Mutations in a minibinder against the elasmobranch C2orf76 homolog

The target is UPF0538 protein C2orf76 homolog isoform X1, from Elasmobranchii.

Target sequence, possibly one domain of the protein: MSSEKITVTVRLVRSFEHRNFKPVVYHDVNVNQSVKEFLSFLQNDVSSKPGLPPPFRKHTYDTLKIIHQAHGAKTNDLVVSLDNDDQLILKETSTLKEAGVAHETEMAYFKKEDYETYKTNPVVIW

Starting minibinder, 69 residues: SEEEQYRLDYYYRDMFNWYYKEFEENGGKWAKDSQEYKDFLAEYNEMKGYADRLPEVYEEFKRLYELNQ

This is the structural model for those sequences.
């Protein structure tokens, strides 16, 4: 059986320090599409998605980063790891498969400007 | 847990701030048949289920609802 169609979870991030995000599950994602194609799909889908509150529908997202699955530890629980950007941030010219996306992969979807700001002073509020 | 309570509280405060900003940008009024008001009402109805856990945020939503009456 071909596994070219996968299920992924996309964590829509409005805030890193407050861990304010909502997960959305996408089925039947073609792993051989480009990251650029997937980003375009997400932009269109999220902006009009029924059941998603307006703040999440209207927030600007431009960057995907793979989240390693980890048991939640209260300390050091981040929306996404701040390490390994070169390997885990999806490059537009890659396919999802080449970027390391597989069945049940979880990714954070966020505004890069917010992420870079957070990285300079990564305080978690609470 | 206290962390879960904080994240829930922040989530709804963030929602409230968004709706309040939209309300102000719309001249301090939503038409009652507008999509913007319908979205707010859906969130306010959901928020009512949290009134015991998030009483301060609930009162902010309620006040905004009352301002548009």
């Amino acid at each position: 059986m071909s596994s070219e169609k996968i299920t992924v979870t996309v964590r829509l991030v409005r805030s890193f320090e407050h861990r304010n995000f909502k997960p959305v599950v996408y089925h039947d994602v073609n792993v051989n599409q480009s990251v650029k194609e997937f980003l375009s799909f997400l932009q269109n889908d999220v902006s009009s998605k029924p059941g998603l509150p307006p703040p999440f529908r209207k927030h600007t997202y431009d960057t995907l980063k793979i989240i390693h699955q980890a048991h939640g530890a209260k300390t050091n629980d981040l929306v996404v790891s701040l390490d390994n950007d070169d390997q885990l941030i999806l490059k537009e010219t890659s396919t999802l498969k080449e970027a390391g996306v597989a069945h049940e992969t979880e990714m954070a979807y966020f505004k890069k400007e917010d992420y870079e700001t957070y990285k300079t002073n990564p305080v978690v509020i609470w | 847990s206290e962390e879960e309570q904080y994240r829930l509280d922040y989530y709804y405060r963030d929602m409230f701030n968004w709706y309040y900003k939209e309300f102000e940008e719309n001249g301090g009024k939503w038409a009652k048949d507008s999509q913007e008001y319908k979205d707010f009402l859906a969130e306010y109805n959901e928020m009512k289920g949290y009134a015991d856990r998030l009483p301060e945020v609930y009162e902010e939503f309620k006040r905004l609802y009352e301002l548009n009456q």

All structures and binding outcomes described here are computed predictions, not measurements.

The first design carries Y20M and E25K, and versus the starting sequence it is predicted to be the stronger binder. Both positions lie in the binder's first helix, and neither keeps a steady contact with the target before or after mutation. Binder Y11 loses its hydrogen bond to target K22, so the contacts do not explain the gain. Both mutations are carried forward.

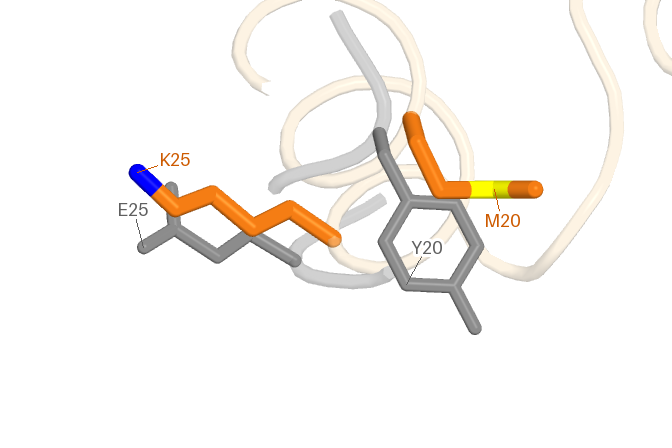
Y20M and E25K, with old side chains in gray and new ones in orange; target residues, otherwise blue, are too distant to be drawn. The close-ups each come from a single predicted structure, whose polar contacts are dashed; only those that persist from model to model count as bonds in the text.

If E3Q and E43R are introduced, predicted binding stays about the same. Binder E3 lies against target R19 and makes a backbone hydrogen bond to it, but sits near the like charge of target D77. Q3 rests on target W126 instead. In the second helix, R43 gives up a glancing contact with target P53. Relief of repulsion may offset the lost contacts, and neither mutation is kept.

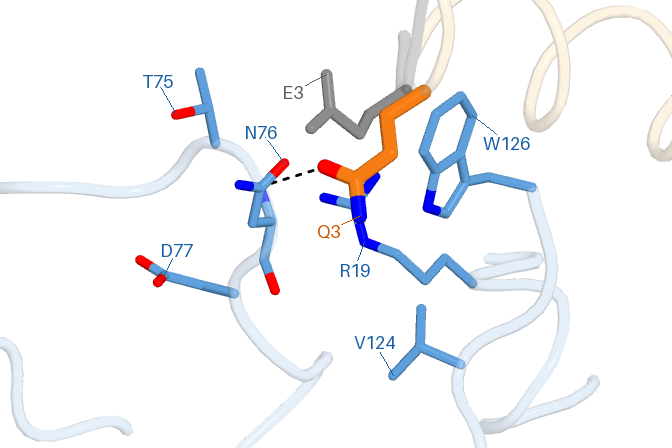
E3Q with target residues including R19, D77 and W126.

The prediction for Y10Q with D14L places the pair below the best design so far. Binder D14 forms a salt bridge with target R14 and a hydrogen bond with target N20, and leucine replaces both with packing against target H18 and N20. Q10 gains a hydrogen bond to target H18 but loses the tyrosine's contact with N20. This polar patch plausibly suits a carboxylate better than a hydrocarbon, although either mutation could be responsible.

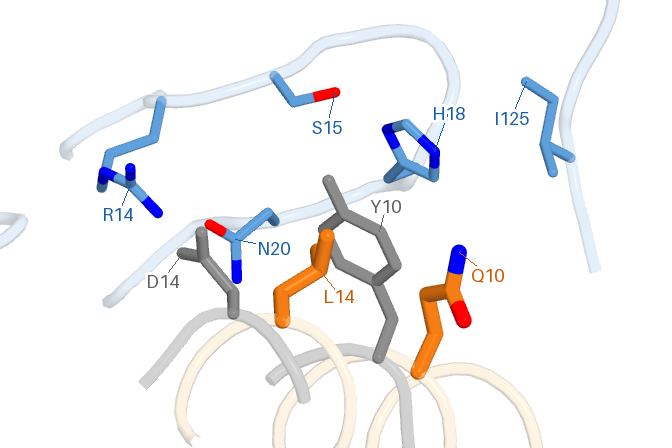
D14L and Y10Q with target residues including R14, H18 and N20.

For R7G with D39A, the computed verdict is strongly destabilizing for binding. Glycine removes the packing of binder R7 against target R19 and F21, and may also loosen the first helix. Alanine removes both the salt bridge from binder D39 to target R57 and its contact with target P54. Two separate parts of the interface suffer at once, so the loss cannot be apportioned.

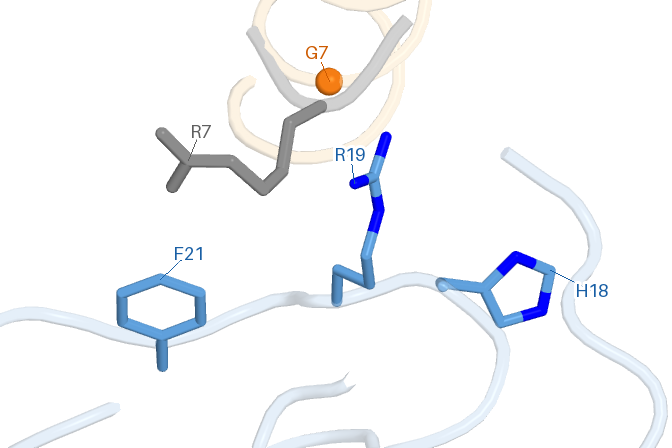
R7G with target H18, R19 and F21.

With Y11E and E43Y, binding is expected to be far weaker than that of the best design so far. Binder Y11 lies against target K22 and F56, while E43 only grazes target P53. The mutant cannot be placed reliably on the target, leaving its contacts unknown. Exchanging an aromatic ring for a charge beside target F56 is a plausible cause, but it is not tested alone.

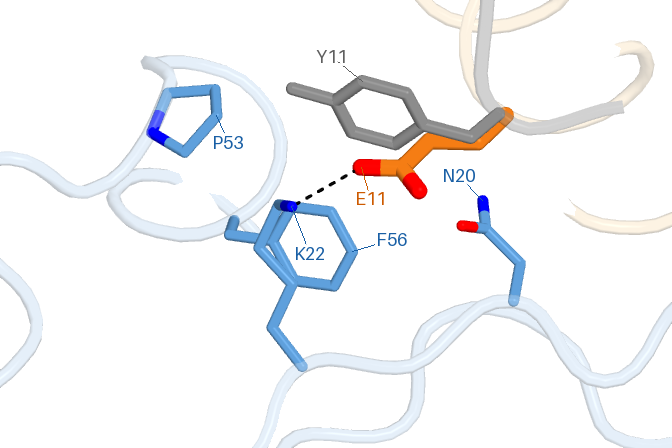
Y11E with target N20, K22, P53 and F56.

Versus the best design so far, the design with E2P and D39E is predicted to be about an equally good binder. P2 keeps the contact with target W126 and adds a backbone hydrogen bond to it, and proline is generally tolerated at the start of a helix. E39 leaves target P54 but preserves the salt bridge to target R57, which may be what matters most there. Neither mutation is retained.

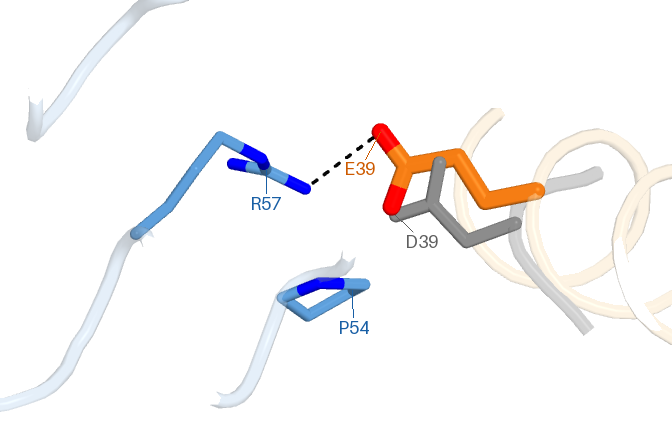
D39E with target P54 and R57.

If R7E is introduced alone, modelled binding weakens sharply. Glutamate looks complementary to target R19 and does form a salt bridge with it. However, the arginine's contact with target F21 disappears, and binder E3 no longer lies against R19. Arginine's long side chain may fit this surface in a way that outweighs charge pairing, or the two glutamates may compete for one partner.

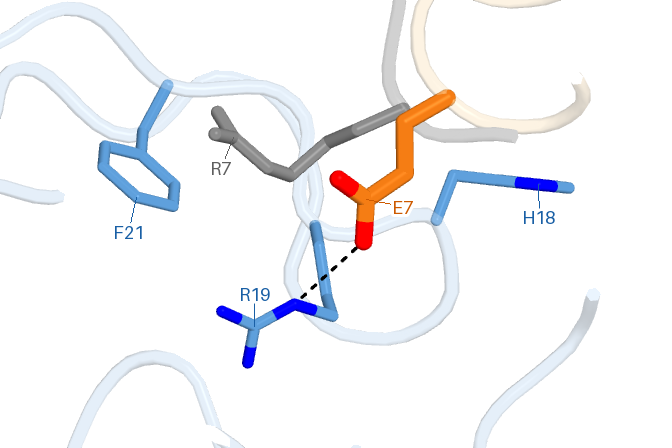
R7E with target H18, R19 and F21.

Computed evaluation of Y10A with E43F places the design below the best so far. A10 still touches target H18 but cannot reach N20, and F43 finds no lasting partner. Binder Y6 also loses its hydrogen bond and packing with target H18, and binder E2 leaves target W126. The ring of Y10 may therefore help seat the neighbouring turns of the helix.

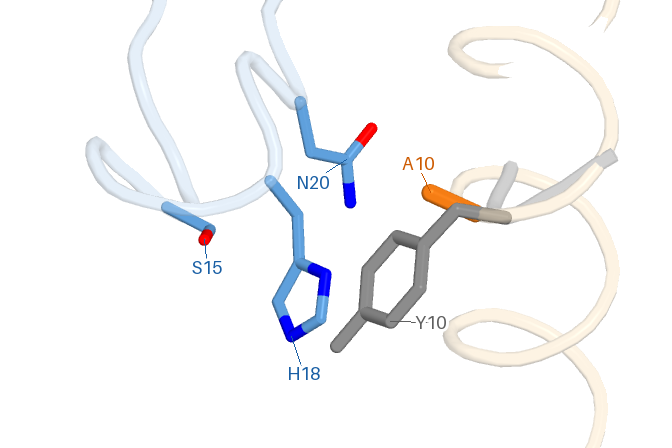
Y10A with target S15, H18 and N20.

For D39K, the predicted verdict is destabilizing for binding. The salt bridge to target R57 gives way to two positive charges side by side, and the contact with target P54 goes. Binder M15 also separates from target P55 and F56. Together with the tolerance of glutamate, this suggests that position 39 needs a negative charge.

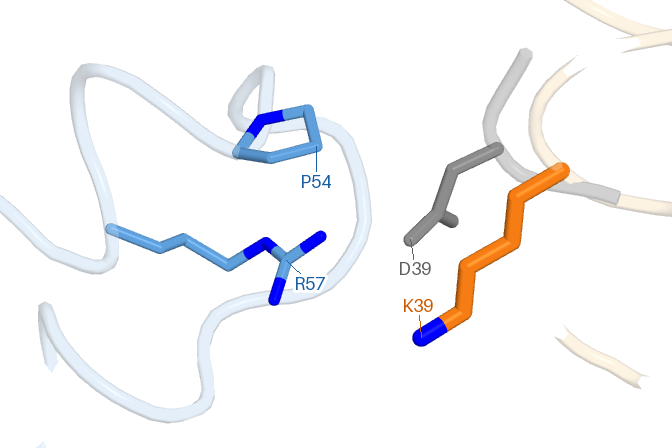
D39K with target P54 and R57.

With Q5D and Y12F, binding is expected to be stronger than that of the best design so far. Neither of these first-helix positions steadily touches the target in either form. Elsewhere, binder E2 gains a backbone hydrogen bond to target W126, and binder E3 is no longer close to the like charge of target D77. The benefit may thus be indirect, through the seating of the helix. Both mutations are carried forward.

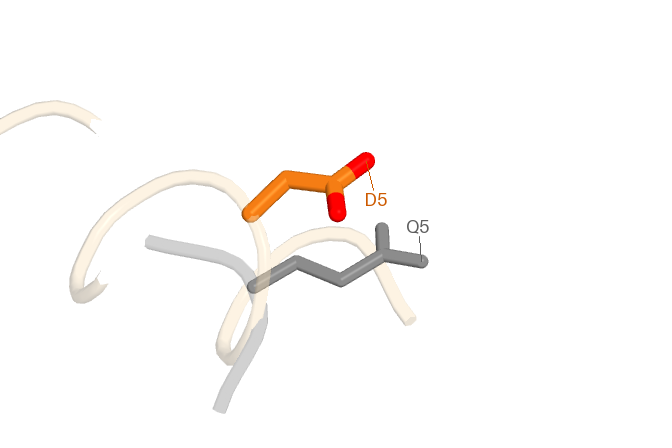
Q5D, with no target residue near enough to be drawn.

Versus this new best design, the one with E2W and D14S is predicted to be much the weaker binder. W2 loses the glutamate's hold on target W126. S14 hydrogen bonds to target R14 and N20 but, being neutral, cannot keep the salt bridge. Between the two sites, binder Y6 and Y10 lose contacts too. As with D14L, the missing charge is a likely contributor, though again it is not isolated.

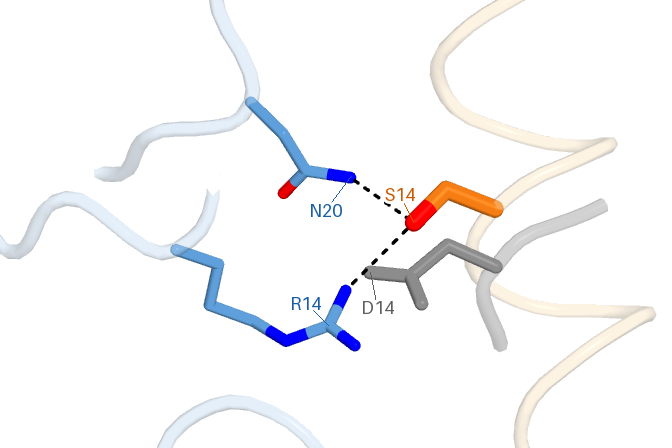
D14S with target R14 and N20.

If E3M and R7Q are introduced, predicted binding falls steeply. Binder E3 at this stage forms a salt bridge with target R19 and lies against W126, while R7 rests on R19 despite their like charges. M3 and Q7 only brush these two target residues. Removing the repulsion apparently does not repay the lost salt bridge and packing.

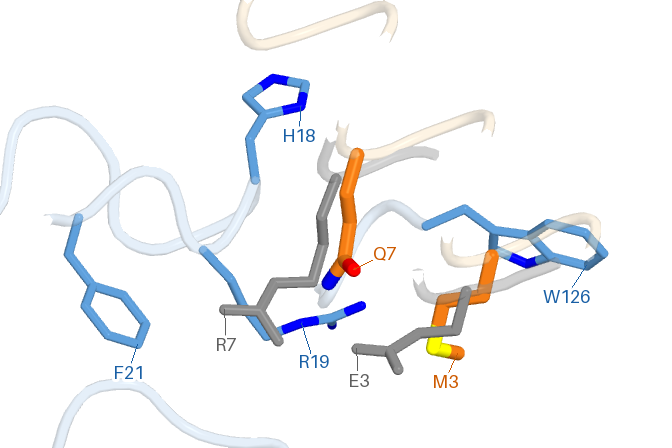
E3M and R7Q with target H18, R19, F21 and W126.

The prediction for M15W with Y19W places the pair far below the best design so far. Binder M15 fits against target P53, P55 and F56, and binder Y19 against target P54. No dependable arrangement of the mutant complex emerges. Two bulky indole rings may be more than this proline-rich surface can accommodate.

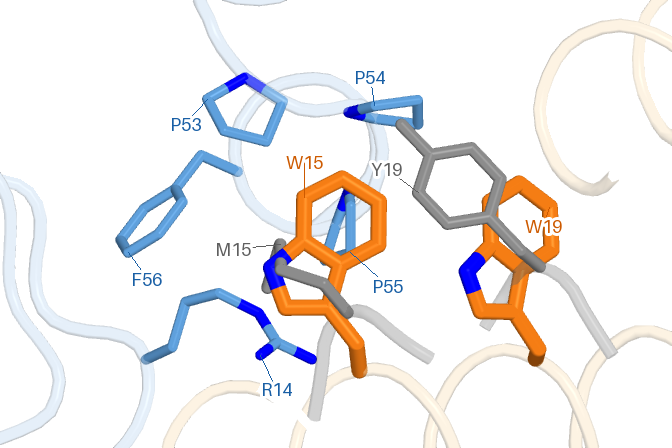
M15W and Y19W with target R14, P53, P54, P55 and F56.

For Y19F, the computed verdict is stabilizing for binding. The ring stays on target P54 and sheds only its hydroxyl, which may suit a nonpolar proline neighbour. Binder E43 now settles against target P53, although M15 leaves target F56 and E3 again approaches target D77, so the contacts explain the gain only in part. Y19F is carried forward.

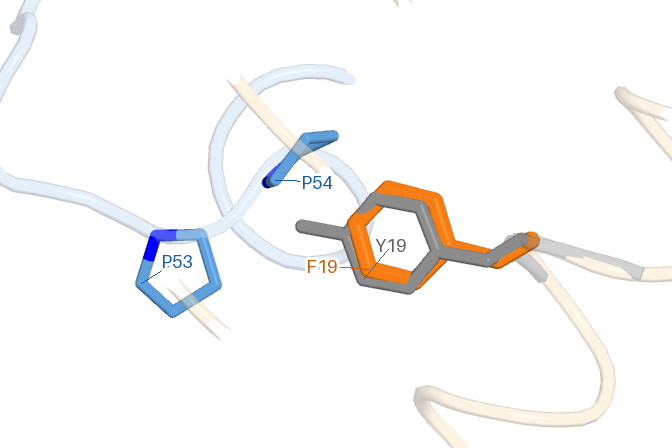
Y19F with target P53 and P54.

With E3P, binding is expected to be weaker than that of the best design so far. Proline keeps the contact with target W126 and escapes the repulsion from target D77, but loses both salt bridge and packing with target R19. Binder E2 also stops packing against W126. The attraction to R19 appears to be worth more here than the nearby acid costs.

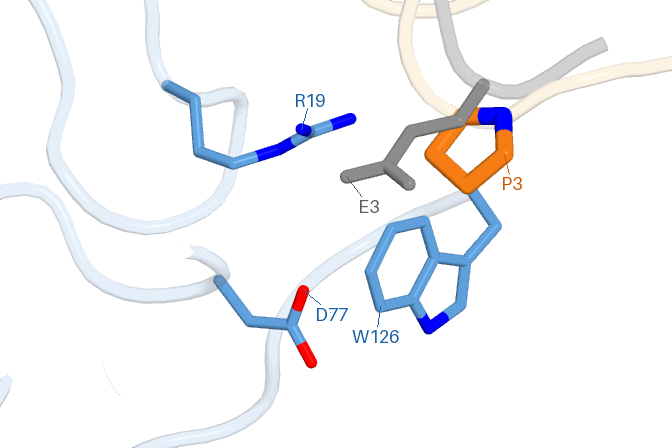
E3P with target R19, D77 and W126.

Versus the best design so far, the design with E2L and E3A is predicted to be the weaker binder. L2 lets go of target W126. A3 touches W126 and makes a backbone hydrogen bond to target R19, but cannot form the salt bridge. Binder Y6 also loses its hydrogen bond to target H18 and its contact with I125, suggesting that this end of the helix sits less securely.

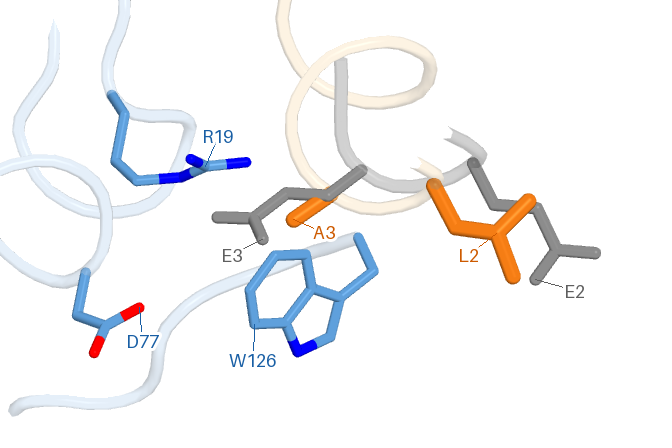
E3A and E2L with target R19, D77 and W126.

If E2M and Y6R are introduced, modelled binding weakens. M2 has no stable target contact. Binder Y6 hydrogen bonds to target H18 and covers I125 and W126, whereas R6 retains only W126. Binder E3 also loses its salt bridge to target R19. A flexible cation is probably a poor substitute for a ring that offers both a flat face and a hydroxyl, though E2M may share the blame.

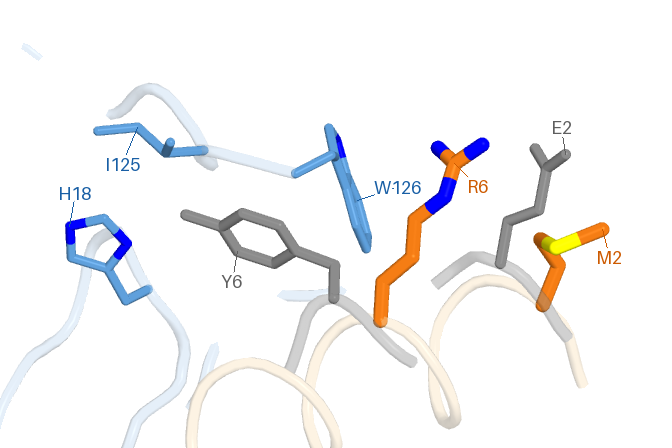
Y6R and E2M with target H18, I125 and W126.

The prediction for Y10Q with D39E places the design below the best so far. E39 keeps both the salt bridge to target R57 and the contact with P54. Q10 again hydrogen bonds to target H18 while losing N20. Since D39E was tolerated in an earlier pairing, loss of the tyrosine ring is the likelier cause.

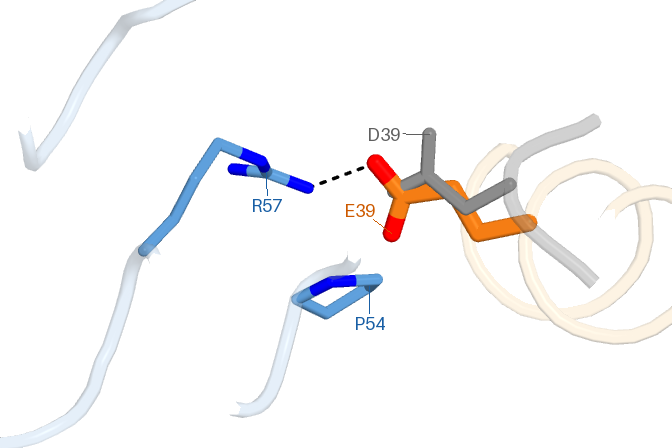
D39E with target P54 and R57.

The best design overall combines Q5D, Y12F, Y19F, Y20M and E25K. It is predicted to bind far better than the start, with a confidently modelled interface.

Final sequence: SEEEDYRLDYYFRDMFNWFMKEFEKNGGKWAKDSQEYKDFLAEYNEMKGYADRLPEVYEEFKRLYELNQ

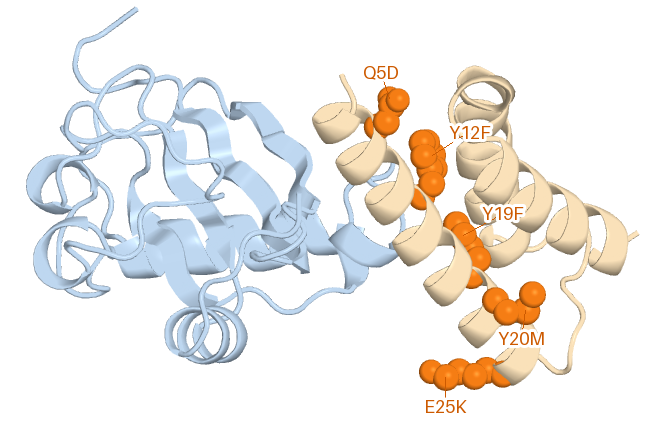
The final complex, with the target in pale blue, the binder in pale orange and side chains that differ from the start as orange spheres.

The predictions favor a binder that meets the target's arginines with acids: E3 for target R19, D14 for target R14, and aspartate or perhaps glutamate at position 39 for target R57. Position 7 is the exception, where arginine is favored despite lying beside target R19. Binder E2 and Y6 hold the target's C-terminal W126, Y10 spans target H18 and N20, and Y11 covers target K22 and F56. All three tyrosines appear worth keeping, although that evidence comes from paired mutations.

Against target prolines P53 to P55, the favored design presents the nonpolar side chains of M15, W18 and F19, with phenylalanine preferred to tyrosine at 19. The predictions disfavor enlarging binder positions 15 and 19 together to tryptophan, reversing the charge at 7 or 39, and designs that remove the salt bridges or put a large hydrophobic residue at 2. They also reward attention to positions outside the interface, where four of the five retained mutations lie.